# Mutating a minibinder against a putative pre-16S rRNA nuclease

The target is a putative pre-16S rRNA nuclease from Oceanospirillales.

Target sequence: MSDLYLAFDYGLTRIGVATGQTLTRTASPLTVLKARNGTPNWEHIGALISEWQPAALVVGLPINMDGSDNPITVRARKFAKRLHGRFHLTAHLVDERLSTQEARGLTARHGTDIEHDGALDTAAACVILNQFLQHAP

Starting binder sequence: PSEAERREGRELRAQLESARERVARLIRRGVVRPDVDEAVREYIRALDAGDVGRGMLHRVRLLLRDIEELEAQ

Computed backbone of the complex, before any changes:
């Protein structure tokens, strides 16, 4: 049967989550997790993993456009390692450079409306997961 | 499985059955591959056999949502 994935748009205060499967190669928004200075509620993540039974996890990697790391890049890599260590699932990293530009385009079109705050986080996670699903077997 | 899970399985099973013509239309238009119809049939068989584990129900819900989203494009 089709493999299912959970994808994360990591941030220091919020983490967008999307779910999707290889059958349709379509990502859907799932939820936004709160984080405190980059530390999420690990029990909440564990509950999502237990409930959705993903084959693997996906984490966006917010690299600078020139390919260098910034402080959030370092934190995102660590987050992926923590996911792998805690849940024993592969945590794939996805280069966000194209995804970041798509999110900026969407944000510019709709503005920075407070009513879309949670929608932007999950939309970014969907873009990350869509990139991954295009190459998944 | 709980009684709620079995009820949800029956509801999703009915939705999958109703979705078969919609999937056939998407296939004829080239929007999705024929293996989506195969997956719908396999999910129906699994639900008829009582497979209502959380992973199964979530996969069925996602497939139905994906069909709806693809129809809107």

Every structure and every change in binding described here is a prediction, not a measurement.

The first variant is R59Y, in the binder's third helix, where the arginine rests against target L4 and hydrogen-bonds to the backbone of target Q53. Introduced into this binder, R59Y is a predicted setback. The tyrosine still meets target L4, but bonds to the backbone of target S2 instead. A flexible arginine, rich in hydrogen-bond donors, probably suits these loops better than a rigid ring. The starting sequence remains the working design.

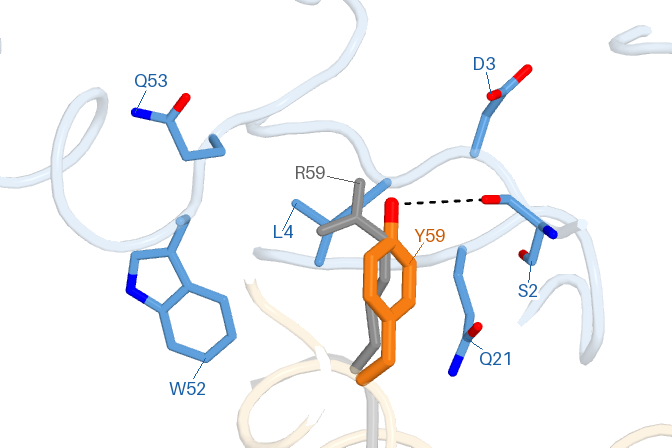
R59Y, with the old side chain in gray, the new one in orange, and target S2, D3, L4, Q21, W52 and Q53 in blue. These views use one predicted model apiece and draw its polar contacts as dashes; some don't hold up in repeat predictions, and the text doesn't count them.

M56R/L63T changes the same helix. Binder M56 has no lasting contact with the target, while L63 leans on target L23. The computed binding verdict: improved. The new arginine only grazes target M1, and the threonine hydrogen-bonds to target Q21. That bond is a plausible source of the gain, but the mutations arrive together, so neither can take the credit. Both enter the working design.

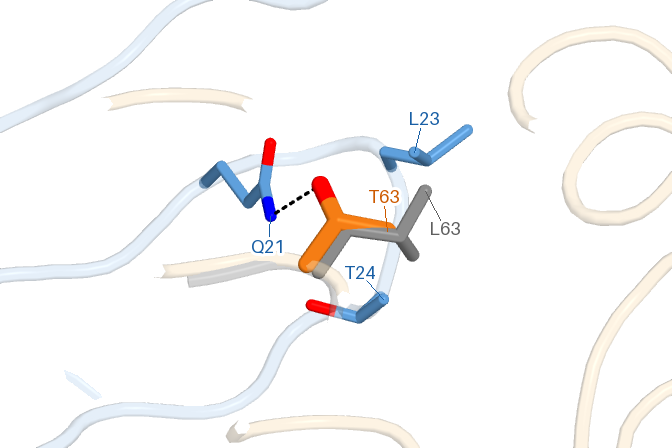
L63T beside target Q21, L23 and T24.

V36F/A39I enlarges two residues in the binder's second helix, both of which sit against target L23. With this pair, predicted affinity falls sharply. Both new side chains still touch target L23, and the phenylalanine also reaches T24. Elsewhere, binder R59 trades a backbone bond at target S2 for one at W52, and binder D66 loses its bond to target Q21. The added bulk may shift how the binder sits. The pair is dropped.

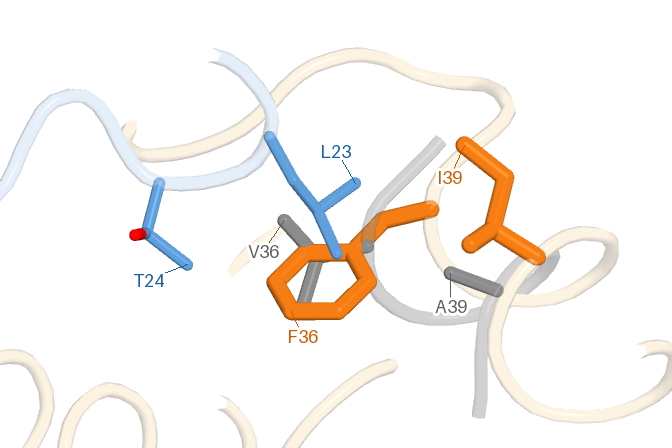
V36F/A39I with target L23 and T24.

G55R puts a long side chain on the third helix, where the glycine makes no consistent target contact. This variant is predicted to perform better than the working design. The arginine lies against target Q53, and hydrogen bonds appear from binder R65 to the backbone of target P29 and from binder D66 to target S28. The extra reach may help, as may arginine's greater tendency to form a helix. G55R is kept.

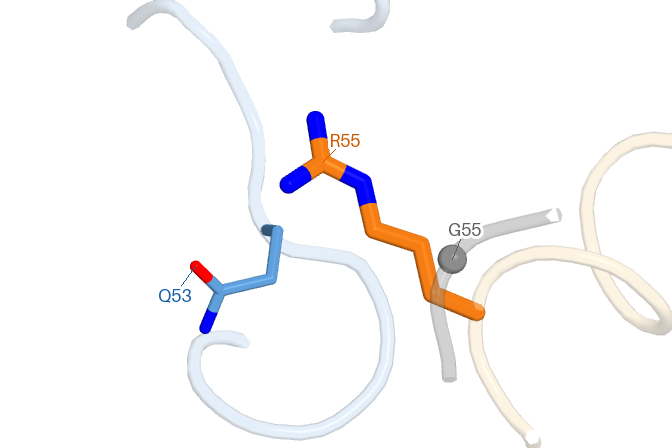
G55R next to target Q53.

H58A removes a third-helix histidine that hydrogen-bonds to target E51 and nestles against both E51 and W52. In this binder, the mutation is a modelled improvement. Alanine keeps only the contact with target W52, but its neighbors gain: binder R54 bonds to target S50, binder R59 bonds to the backbone of target Q53, and binder L62 meets target L4. A smaller residue seems to let the helix settle more favorably. H58A joins the working design.

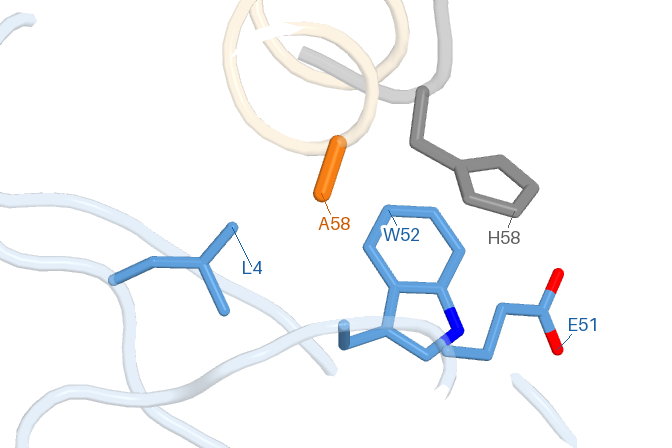
H58A among target L4, E51 and W52.

E69T sits near the end of the third helix, where the glutamate hydrogen-bonds to target S28. The verdict on predicted binding: steady. Threonine only brushes target T26 and S28, which suggests that the original bond contributes little, perhaps because water competes for it. The working design keeps E69.

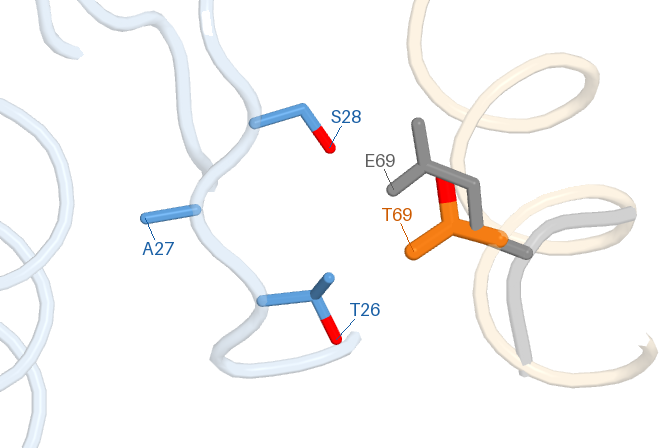
E69T alongside target T26, A27 and S28.

R65I replaces a third-helix arginine that bonds to the backbone of target P29. With R65I, expected affinity drops steeply. The variant cannot be placed on the target with confidence, so its contacts are unknown. An isoleucine side chain cannot make the backbone bond, though that alone need not explain the drop. The mutation is set aside.

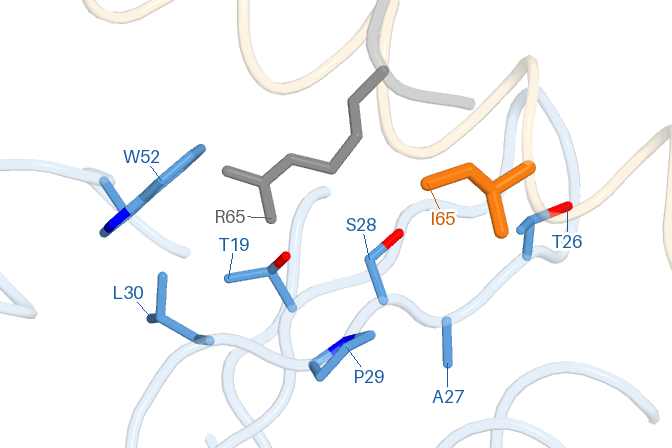
R65I laid onto the earlier design's pose, near target T19, S28, P29, L30 and W52.

D35E lengthens an acidic residue in the second helix that only skims target L23. The variant is computed to perform on par with the working design. Glutamate makes the same glancing contact and carries the same charge, so the target probably sees little difference. Binder D35 stays.

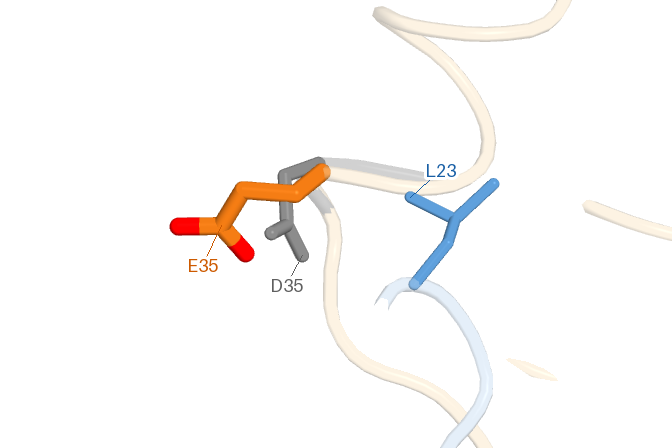
D35E near target L23.

T63L/R65I replaces the threonine bonded to target Q21 and the arginine bonded to the backbone of target P29. Introduced together, they are a neutral change for predicted binding. The leucine rests on target L23, the isoleucine lightly touches target S28 and W52, and binder E69 loses its bond to target S28. R65I is thus far less costly with leucine at binder position 63 than with threonine. The leucine's hydrophobic contact might compensate, but the contacts do not settle the matter. The working design is unchanged.

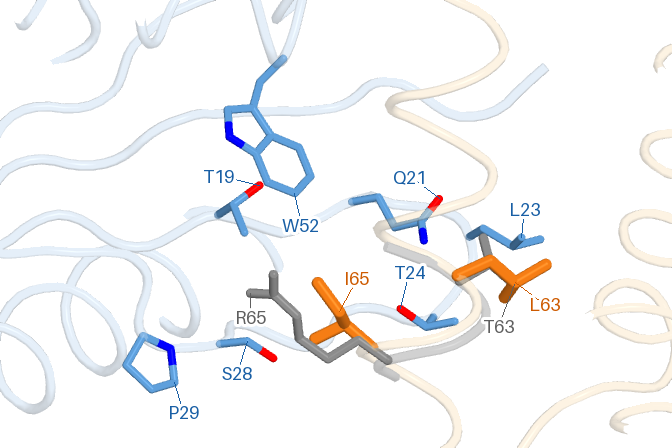
T63L/R65I with target T19, Q21, L23, T24, S28, P29 and W52.

V36L adds a carbon to the second-helix valine that touches target L23. The modelled binding verdict: worsened. Leucine keeps that contact, but the third helix rearranges its own. Binder R54 loses its bond to target S50, which binder R55 picks up. Binder R59 loses its bond to the backbone of target Q53, and binder L62 moves from target L4 to W52. Even modest extra bulk here appears to disturb the fit some distance away, and the valine is retained.

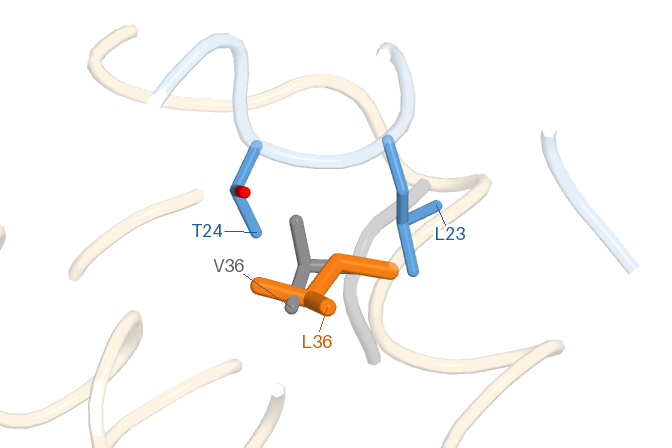
V36L beside target L23 and T24.

V60A/T63L changes a third-helix valine with no stable target contact, along with the threonine bonded to target Q21. With these mutations, computed affinity falls a long way. The alanine stays clear of the target, and the leucine only grazes target Q21, L23 and T24. Binder L70 gains a contact with target T24, but the bonds from binder R54 and R59 to target S50 and Q53 go, as does binder L62's contact with target L4. The valine may support the binder's own fold, although its effect is not isolated here. Neither mutation is kept.

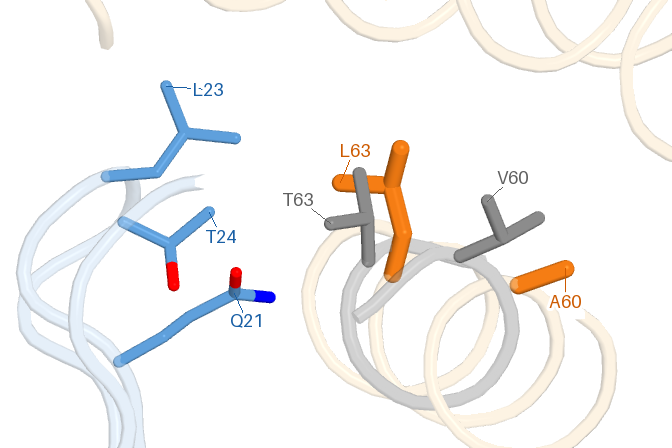
V60A/T63L with target Q21, L23 and T24.

E69A trims away the glutamate that bonds to target S28. Against the target, this variant is predicted to do about as well as the working design. Alanine makes no persistent contact, further evidence that this hydrogen bond is dispensable. The mutation is not carried forward.

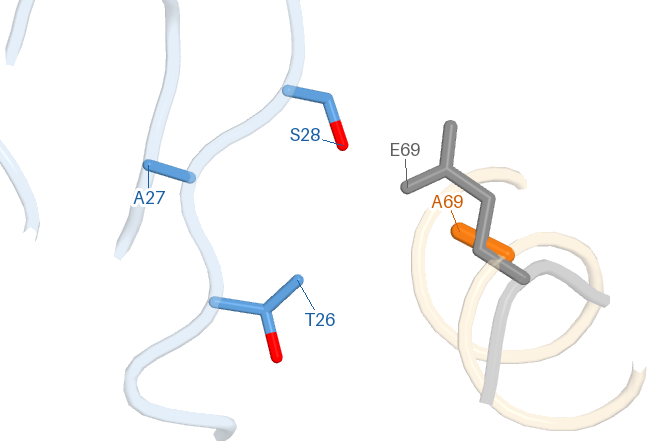
E69A near target T26, A27 and S28.

E69Q swaps that same glutamate, the partner of target S28, for an uncharged side chain of similar size. In this binder, it is a neutral change for modelled binding. Glutamine bonds to the backbone of target A27 instead. Neither the charge nor the choice of partner seems to matter much, and the working design stays as it is.

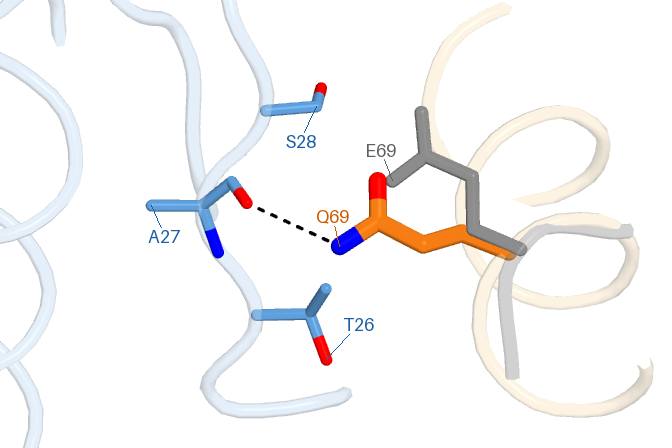
E69Q alongside target T26, A27 and S28.

A39V puts a branched side chain where a second-helix alanine meets target L23. The predicted verdict: weaker binding. Valine still touches that leucine, but binder R54 and R59 lose their bonds to target S50 and Q53, and binder L62 shifts from target L4 to W52. The resemblance to V36L suggests that there is little spare room around target L23. The alanine stays.

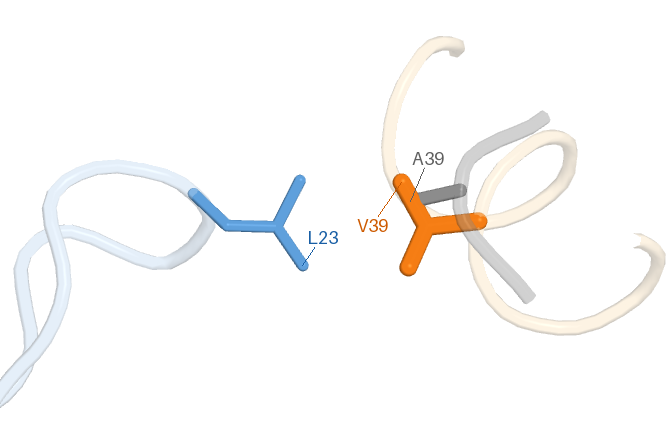
A39V against target L23.

L62R changes the middle of the third helix, where the leucine lies across target L4, T19, G20 and Q21. With L62R, predicted affinity plunges. No reliable bound arrangement emerges, so there are no new contacts to read. The likely problem is that a long, charged side chain is costly to bury against a patch of strands that suits a hydrophobic one. The working design keeps its leucine.

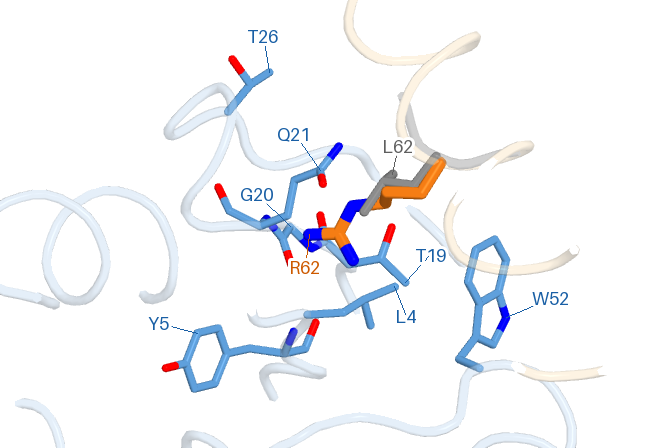
L62R laid onto the earlier design's pose, among target L4, Y5, T19, G20, Q21, T26 and W52.

A58G removes the methyl group that the third helix sets against target W52. The variant is expected to perform worse than the working design. Glycine hardly reaches the tryptophan, the bonds from binder R54 and R59 to target S50 and Q53 disappear, and binder L62 again moves from target L4 to W52. Alanine probably strikes a balance, being less bulky than histidine while offering more surface and helix stability than glycine. It is retained.

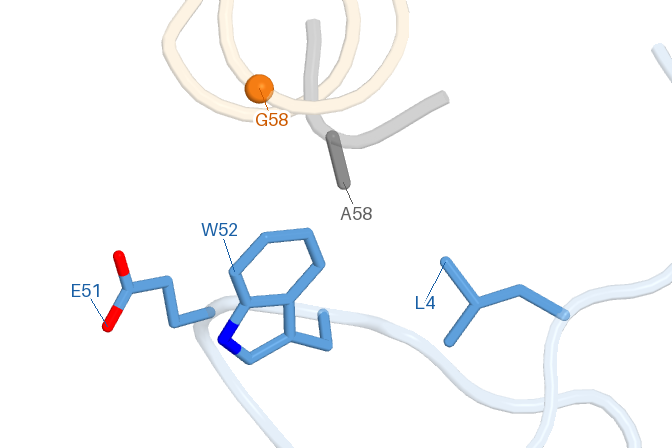
A58G with target L4, E51 and W52.

D35L/D66A replaces two binder aspartates. D35, in the second helix, skims target L23, while D66, in the third, hydrogen-bonds to target Q21 and T24 and sits against T24 and T26. Introduced together, the mutations are a large predicted setback. The leucine still only skims target L23. The alanine touches target T24 without the hydrogen bonds, and binder L70 now meets target T26. Losing those bonds is the likelier cause, though neither mutation is tested alone. Both are discarded.

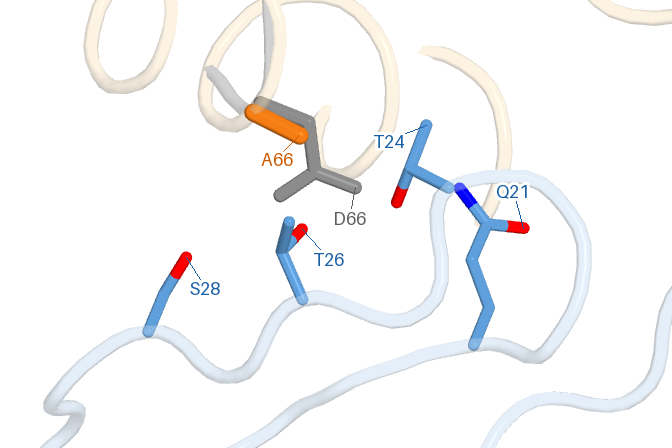
D66A beside target Q21, T24, T26 and S28.

The best design overall carries G55R/M56R/H58A/L63T. It is predicted to bind far better than the starting binder, and its interface is modelled with confidence.

Final binder sequence: PSEAERREGRELRAQLESARERVARLIRRGVVRPDVDEAVREYIRALDAGDVGRRRLARVRLTLRDIEELEAQ

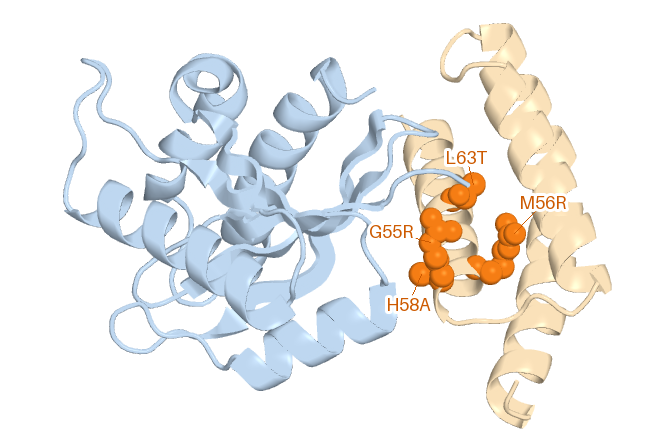
The whole final complex, with the target in pale blue, the binder in pale orange, and side chains that differ from the start as orange spheres.

The predictions favor a binder whose third helix carries most of the interface. At its center they favor a hydrophobic leucine at 62, over target L4 and T19 to Q21, and an alanine at 58 against target W52. Binder arginines at 54, 55 and 59 engage the target around S50 to Q53, with R55 and R59 also reaching its N-terminus. Farther along, binder T63 and D66 offer short polar side chains to target Q21, and D66 also to target T24, though the evidence for both comes from paired mutations. Arginine is strongly favored over isoleucine at binder position 65 when 63 is threonine. Position 69 tolerates every replacement tried, and 35 accepts either acidic residue.

On the second helix, the predictions favor keeping the small valine at 36 and alanine at 39 against target L23. They argue against extra bulk at either position, arginine at 62, tyrosine at 59, histidine or glycine at 58, and the pairs V60A/T63L and D35L/D66A.